The target is the flagellar export protein FliJ from Castellaniella sp., possibly just one domain of it: MEKTQLDTLLRLKQEDCDQAGERLSALNARRTQAEAQLNQLNAYHQDYRERFQADAGHGLSAAKYANFHRFIATLEGAISQQNKAVAQLDGQVARQRQNWTAERRQLHAYETLQQRQTQQEAEQLQRREQREHDEIAARLLQAKAQER

The starting binder is a 126-residue nanobody: QVQLQESGGGLVQAGGSLRLSCAASGGTSSINAMAWFRQAPGKAREFAAGIMLSVSVTDYEDSVKGRFTISRDNAKNTMYLQMNSLKPEDTAVYYCAAGRDWSLFLDPRPGEADYWGKGTQVTVSS

Co-folded model of the target and the binder:
Amino acid sequence: MEKTQLDTLLRLKQEDCDQAGERLSALNARRTQAEAQLNQLNAYHQDYRERFQADAGHGLSAAKYANFHRFIATLEGAISQQNKAVAQLDGQVARQRQNWTAERRQLHAYETLQQRQTQQEAEQLQRREQREHDEIAARLLQAKAQER
Amino acid sequence: QVQLQESGGGLVQAGGSLRLSCAASGGTSSINAMAWFRQAPGKAREFAAGIMLSVSVTDYEDSVKGRFTISRDNAKNTMYLQMNSLKPEDTAVYYCAAGRDWSLFLDPRPGEADYWGKGTQVTVSS
């Protein structure tokens, strides 16, 4: 493989790896936001129950008792839905992390090939220079031998 | 102070739809709940739909559940009420309300709201 083809593949794989990392970062941000919303729902659920208990200590109207039971089921449903959303995002993050890791591994493989190619070129140049030096030395020795 | 301005009311035939808006301005960061109330001729002002802002949880009076949908645009501090399948019984002045420490769905009484809009008339003809 020509060096310019390998350099081009490296650049393309670097872009792929960067794009995969950006997608992973975006998914992590969405997961964090979804978890924060779940925490807010749980906190509200607790606050709603506490306010109901405080009212019960001072005598409840039938309306407040009915309102509590009607809405508590709705609130618990919202929490259940948000738990499912977080779980779905956890799965998406896990899959994208695997994709990103695979892209990084492939990039590393191309980097290793580039390093090997550079080393092989350096070794070939060194051998060529050594042969040139040997030829120069041989000509000098021949020239000296003819003086006499 | 928080100021609430309703819009979107009007006359519609039974079965039709309207979308109400309530734009909030002023110190809106202090409110935790917003709601729509309605007052039919000769009747008390009654809860129709509401939202707890921090958690975006909604609930509805039974007679409008499934027909009305509350939503909001946080960037514009605007709450909406989409009213579908309207009936003559829905005819009322609709008010936007907001509160600062309002346990809205435990106690949806008008007296618990801190701020009110001027109201918008919705009339549904048969």
């Amino acid at each position: 493989m020509e060096k310019t083809q390998l350099d081009t593949l490296l650049r393309l794989k670097q872009e792929d790896c960067d794009q995969a990392g950006e997608r992973l970062s975006a998914l992590n941000a969405r997961r964090t936001q979804a978890e924060a919303q779940l925490n807010q729902l749980n906190a509200y659920h607790q606050d709603y129950r506490e306010r109901f208990q405080a009212d019960a200590g001072h005598g409840l109207s039938a309306a407040k008792y009915a309102n509590f039971h009607r809405f508590i089921a709705t609130l618990e449903g919202a929490i259940s839905q948000q738990n499912k959303a977080v779980a779905q995002l956890d799965g998406q993050v896990a899959r994208q992390r695997q994709n990103w890791t695979a892209e990084r591994r492939q990039l590393h493989a191309y980097e290793t090939l580039q390093q090997r190619q550079t080393q092989q070129e350096a070794e070939q140049l060194q051998r060529r220079e050594q042969r040139e030096h040997d030829e120069i030395a041989a000509r000098l020795l021949q020239a000296k031998a003819q003086e006499r | 102070q928080v100021q609430l301005q309703e819009s979107g009311g009007g006359l519609v035939q039974a079965g039709g739809s309207l979308r109400l808006s309530c734009a909030a301005s002023g110190g809106t960061s202090s409110i935790n709940a917003m709601a729509w109330f309605r007052q039919a001729p000769g009747k008390a002002r009654e809860f129709a739909a509401g939202i707890m802002l921090s958690v975006s949880v909604t609930d509805y009076e039974d007679s409008v559940k499934g027909r009305f949908t509350i939503s909001r645009d946080n960037a514009k501090n605007t709450m909406y009420l989409q009213m579908n399948s309207l009936k003559p019984e829905d005819t009322a002045v609709y008010y936007c309300a907001a509160g600062r420490d309002w346990s809205l769905f435990l106690d949806p009484r008008p007296g618990e709201a801190d701020y009110w809009g001027k109201g918008t008339q919705v009339t549904v003809s048969s």

The site is a helical surface where the target's aromatic Tyr44, Tyr48, Phe68 and Phe71 lie alongside its positively charged Arg51, Lys64 and Arg70. The nanobody, numbered sequentially rather than by an antibody scheme, initially meets it with its CDR2 and CDR3 loops. Every structure and binding change here is computed, and none is confirmed by measurement.

## Mutant 1: Trp102Tyr

Computationally, the binder carrying Trp102Tyr binds less well than the starting design. The original CDR3 tryptophan has no steady hold on the target, and the smaller tyrosine leaves the pose uncertain, so contacts don't explain the loss. The starting design remains the current lead.

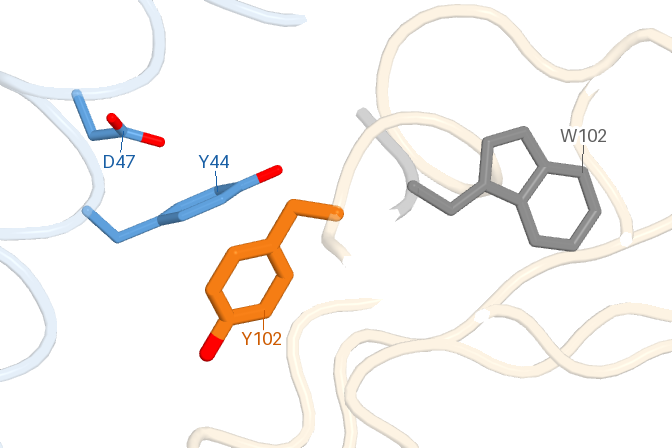
Trp102Tyr laid onto the earlier pose near target Tyr44 and Asp47, with the old side chain gray, the new one orange and target residues blue. Only one of the repeated predictions is pictured each time, with dashes for its possible hydrogen bonds; some don't hold up in repeat predictions, and the text doesn't count them.

## Mutant 2: Pro108Gly

The predicted outcome for Pro108Gly is a gain over the current lead. The proline only grazes target Asn67, and glycine makes no steady contact, so the benefit may come from letting CDR3 settle differently.

Binder Trp102 now packs against target Tyr48, Arg51 and Phe71, and binder Asn32 and Ser54 hydrogen-bond to target Tyr44, though hydrogen bonds to target Gln37 and Arg51 go. Gly108 is carried forward.

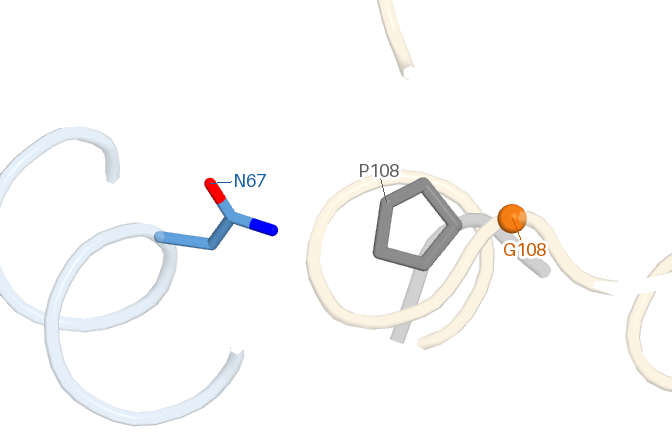
Pro108Gly beside target Asn67.

## Mutant 3: Asp59Glu, Trp102Tyr, Phe105Asp

Swap in Asp59Glu, Trp102Tyr and Phe105Asp, and the modelled binder ends up far weaker, with no reliable pose. In the current lead, all three positions touch target Phe71, and Asp59 forms a salt bridge with target Arg70. Putting a charge where Phe105 meets an aromatic ring is plausibly costly, but the mutations can't be separated here. None is kept.

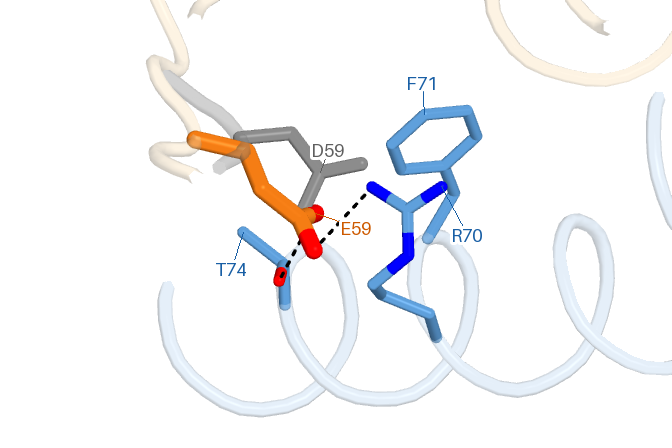
Asp59Glu with target Arg70, Phe71 and Thr74.

## Mutant 4: Val57Arg

Here's the takeaway for Val57Arg: predicted binding deteriorates sharply. This CDR2 valine sits lightly against target Leu41, Thr74, Leu75 and Ala78. Arginine yields no dependable pose, perhaps because a long, charged side chain fits poorly in that mostly nonpolar patch. Valine stays.

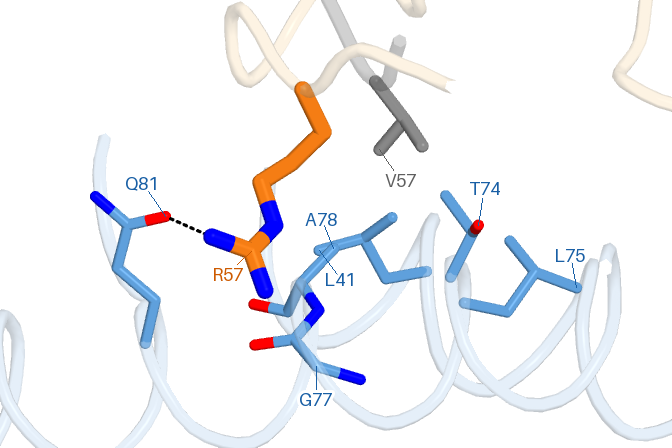
Val57Arg among target Leu41, Thr74, Leu75 and Ala78.

## Mutant 5: Ser54Leu, Val55Asn, Leu106Asn

Binding after Ser54Leu, Val55Asn and Leu106Asn is predicted to be much weaker, and the pose is unresolved. Leucine can't reproduce Ser54's side-chain hydrogen bond to target Tyr44, while asparagine is a polar substitute for Val55, which rests on target Gln40, Leu41 and Tyr44. Leu106's bond to target Asn67 uses its backbone, making that swap harder to read. All three are dropped.

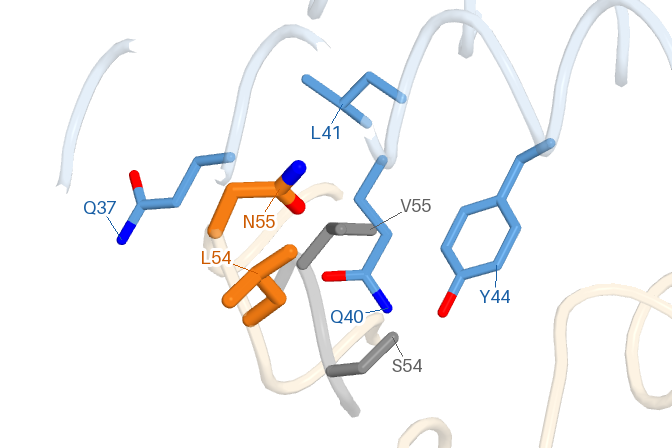
Val55Asn and Ser54Leu near target Gln37, Gln40, Leu41 and Tyr44.

## Mutant 6: Asn32Asp, Ser54Asp, Asp101Glu

The short version for Asn32Asp, Ser54Asp and Asp101Glu: likely worse binding, in a model with no trustworthy pose. Asn32 and Ser54 both hydrogen-bond to target Tyr44, so aspartates could crowd negative charge around it. Glutamate also lengthens the side chain that pairs with target Arg51. Either could matter, and the current lead stands.

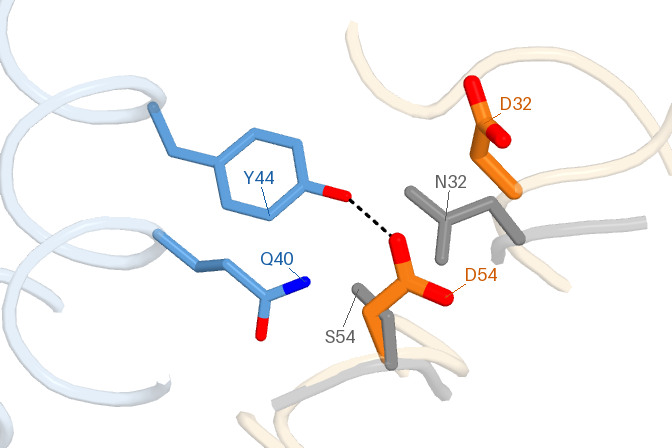
Ser54Asp and Asn32Asp near target Gln40 and Tyr44.

## Mutant 7: Trp102Tyr, Phe105Trp, Leu106Val

In the calculations, the binder carrying Trp102Tyr, Phe105Trp and Leu106Val compares favorably with the current lead. Tyr102 keeps tryptophan's hydrogen bond to target Asp47 and its packing on Tyr48 and Phe71, trades Arg51 for Tyr44, and bonds to the target's Tyr48 backbone. Trp105 still rests on target Phe71. Where Leu106 offered a backbone bond to target Asn67, Val106 packs against Tyr48 and Phe71.

The trio may fit the aromatic patch better, and all three carry forward. Trp102Tyr lost on its own in the starting design, so its surroundings seem to matter.

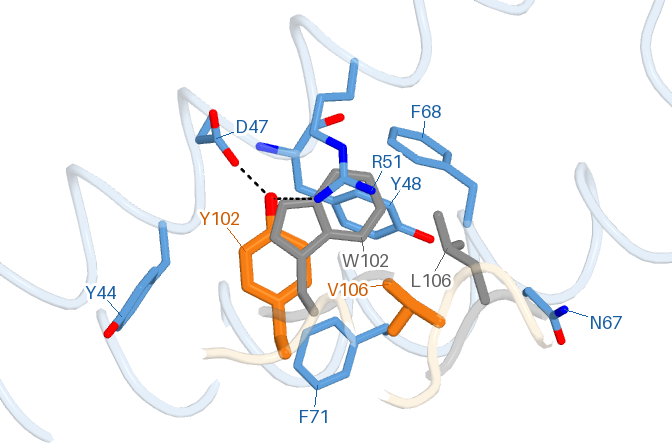
Trp102Tyr and Leu106Val with target Tyr44, Asp47, Tyr48, Asn67 and Phe71.

## Mutant 8: Ile31Leu, Tyr102Phe, Trp105Phe

With the current lead as the comparison, Ile31Leu, Tyr102Phe and Trp105Phe come out as a predicted gain. Phe102 gives up the hydrogen bond to target Asp47 but keeps its ring against Tyr44, Tyr48 and Phe71, suggesting the ring matters more than the hydroxyl. The restored Phe105 holds on to target Phe71 and adds a backbone hydrogen bond to Arg70.

Neither residue at CDR1 position 31 makes steady contact. Elsewhere, binder Phe47 packs on target Arg70 and binder Met52 on target Leu75. The three mutations are kept together.

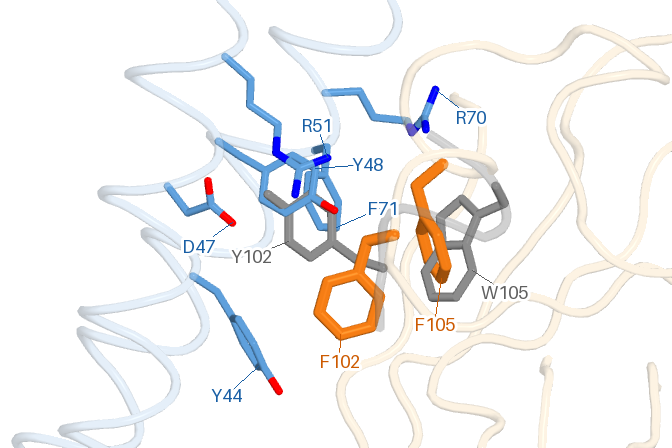
Tyr102Phe and Trp105Phe with target Tyr44, Asp47, Tyr48, Arg70 and Phe71.

## Mutant 9: Asp101Trp

Put in Asp101Trp and the result is expected to be a much weaker binder. The tryptophan packs against target Tyr44, Asp47, Tyr48 and Phe71, but the salt bridge to Arg51 is gone, and binder Phe47 and Met52 lose their hold on target Arg70 and Leu75. The new packing apparently can't repay the lost charge pair and the rearrangement. Asp101 stays.

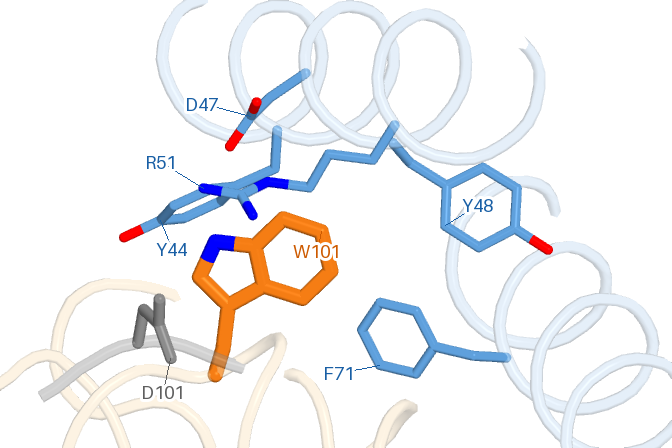
Asp101Trp among target Tyr44, Asp47, Tyr48, Arg51 and Phe71.

## Mutant 10: Ser56Gly, Thr58Ala, Pro110Gly

The takeaway for Ser56Gly, Thr58Ala and Pro110Gly is that computed binding improves. Positions 56 and 110 have no steady contact before or after, and position 58 only brushes target Thr74 either way.

Smaller, more flexible residues may help their neighbors settle. Binder Ser103 now hydrogen-bonds to target Tyr48 and Arg51, and binder Asp59 packs on target Phe71, although Val106 loses a backbone bond to target Asn67. This becomes the current lead.

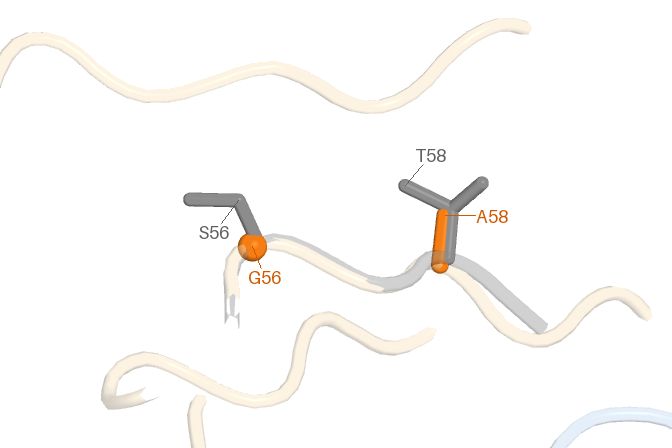
Thr58Ala and Ser56Gly, with no target residue close enough to draw.

## Mutant 11: Ala58Ser, Ser103Ala, Gly108Leu

After Ala58Ser, Ser103Ala and Gly108Leu, modelled binding is far weaker. Ala103 loses serine's hydrogen bonds to target Tyr48 and Arg51. Leu108 finds no steady partner where glycine skimmed target Asn67, and Ser58 still just brushes target Thr74. Binder Asn32 and Ser54 also let go of target Tyr44. The missing hydroxyl or a stiffer CDR3 could be responsible, and the set is discarded.

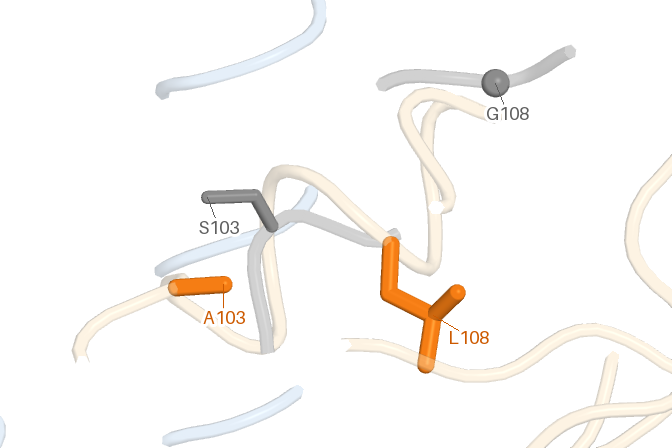
Ser103Ala and Gly108Leu, with the old binder laid onto the new pose and no target residue near enough to draw.

## Mutant 12: Ser103Asp, Val106Ile, Gly108Lys

In short, Ser103Asp, Val106Ile and Gly108Lys likely mean much worse binding. Asp103 forms a salt bridge with target Arg51, and Ile106 trades packing on target Phe71 for Tyr48 while bonding to Asn67 through its backbone. Lys108 packs on target Asn67 but brings its positive charge close to Arg70.

Binder Phe47 and Asp59 both stop packing on that arginine, so repulsion may outweigh the new salt bridge. The current lead stands.

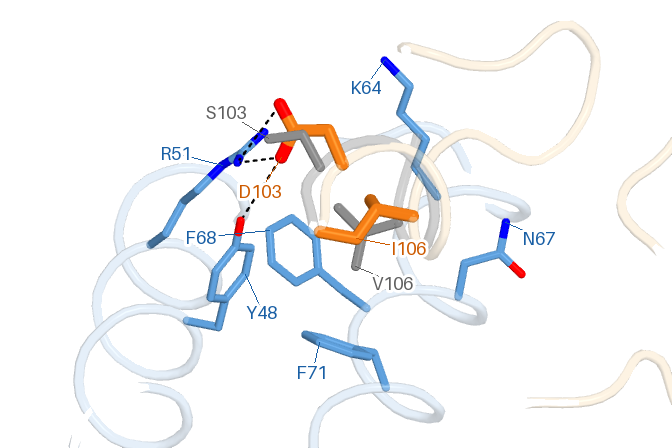
Val106Ile and Ser103Asp with target Tyr48, Arg51, Asn67, Phe68 and Phe71.

## Mutant 13: Asn32Asp, Phe102Tyr, Val106Leu

Computationally, the binder with Asn32Asp, Phe102Tyr and Val106Leu falls far behind the current lead. Asp32 keeps the hydrogen bond to target Tyr44, and Tyr102 regains the one to Asp47. Leu106, however, moves from target Phe68 and Phe71 to Tyr48 and Asn67, while CDR2 loses contacts with target Thr74, Leu75 and Ala78.

Tyr102 and Leu106 have each appeared in earlier leads, so the trouble may lie in this combination or in the added charge. None is kept.

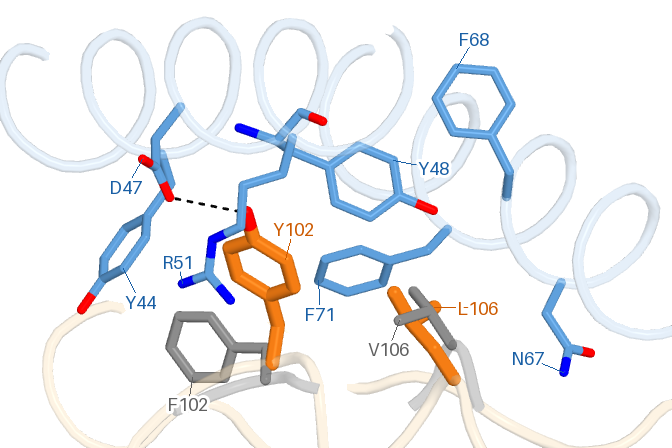
Phe102Tyr and Val106Leu with target Tyr44, Asp47, Tyr48, Asn67, Phe68 and Phe71.

## Mutant 14: Val57Tyr, Ala58Thr, Asp59Glu

The predicted outcome for Val57Tyr, Ala58Thr and Asp59Glu is a large loss, and the pose shifts. Tyr57 reaches beyond valine's contact with target Ala78 to Gly77 and Gln81, while Thr58 makes no steady contact. Glu59 loses the salt bridge to target Arg70 and only grazes Thr74. The extra bulk may push CDR2 out of place, and all three are dropped.

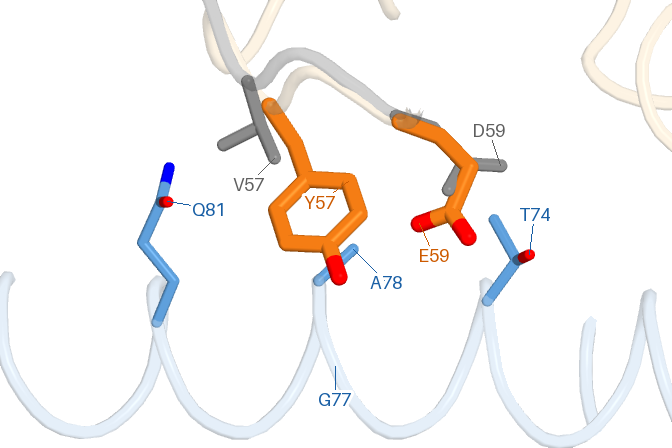
Val57Tyr and Asp59Glu near target Thr74, Gly77, Ala78 and Gln81, with the old binder laid onto the new pose.

## Mutant 15: Asp59Glu

Swap in Asp59Glu alone and the binder is predicted to end up weaker. Glutamate keeps the salt bridge to target Arg70 and the packing on Phe71, but exchanges its contacts with Thr74 for a hydrogen bond to the Phe71 backbone. Binder Phe47 also comes off target Arg70. With the charge unchanged, length seems to be the problem, and Asp59 stays.

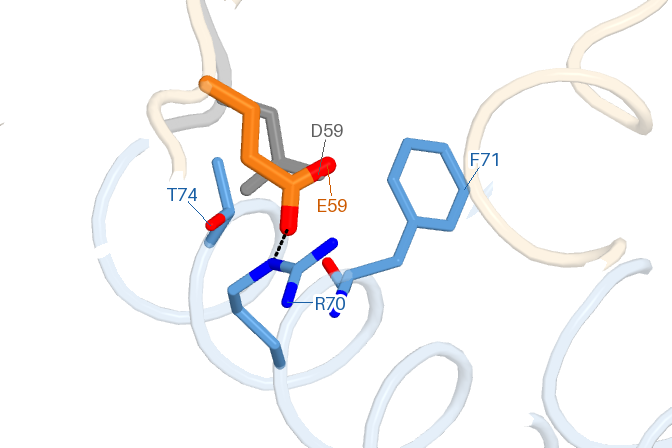
Asp59Glu against target Arg70, Phe71 and Thr74.

## Mutant 16: Asp59Gly, Asp101Tyr, Phe102Leu

Here's the result for Asp59Gly, Asp101Tyr and Phe102Leu: predicted binding deteriorates badly, and no convincing pose emerges. The mutations remove the acids that pair with target Arg70 and Arg51, along with the ring that sits among target Tyr44, Tyr48 and Phe71. Any of these could hurt, and the current lead is unchanged.

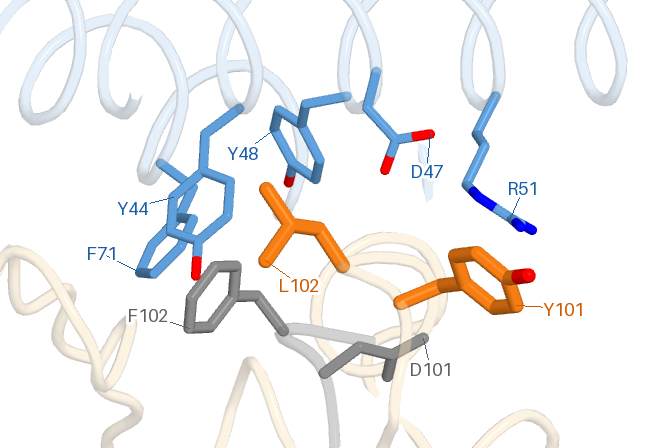
Phe102Leu and Asp101Tyr near target Tyr44, Tyr48, Arg51 and Phe71.

## The final design

Mutant 10 is the best overall, with a confidently modelled interface and far better predicted binding than the start. It carries Ile31Leu, Ser56Gly, Thr58Ala, Trp102Phe, Leu106Val, Pro108Gly and Pro110Gly: QVQLQESGGGLVQAGGSLRLSCAASGGTSSLNAMAWFRQAPGKAREFAAGIMLSVGVADYEDSVKGRFTISRDNAKNTMYLQMNSLKPEDTAVYYCAAGRDFSLFVDGRGGEADYWGKGTQVTVSS

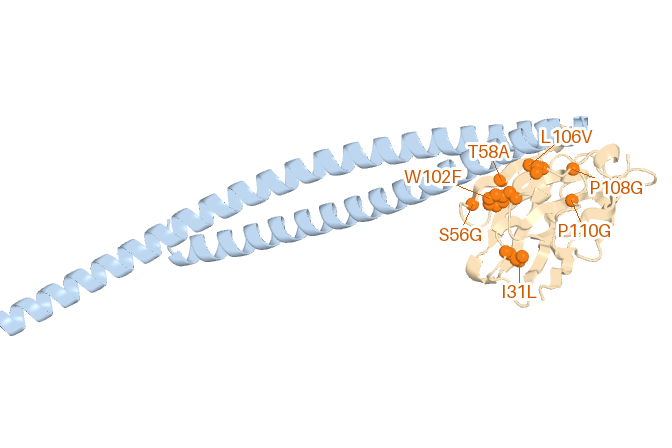
The final complex, with the target pale blue, the binder pale orange and side chains that differ from the start as orange spheres.

## What this target wants

The predictions favor a nonpolar center on the target's aromatic patch. Binder Phe102 sits among Tyr44, Tyr48 and Phe71, Phe105 rests on Phe71, and a compact Val106 meets Phe68 and Phe71. In CDR2, Met52, Val55 and Val57 extend that packing toward target Leu41, Leu75 and Ala78.

Around the center, they favor short acids facing positive charges: binder Asp59 with target Arg70, Asp101 with Arg51, and the untested Asp107 with Lys64. Small, neutral polar residues supply hydrogen bonds, from binder Asn32 and Ser54 to target Tyr44 and from Ser103 to Tyr48 and Arg51. Glycine beats proline at binder position 108, while the small residues at 56, 58 and 110 have support only as a group.

The models argue against a long, charged side chain at binder position 57, a longer acid at 59 and a bulky ring in place of Asp101. Large residues at 57 or 108, added acids at 32 or 54, and positive charge near target Arg70 also look risky, though that evidence comes mostly from combined mutations.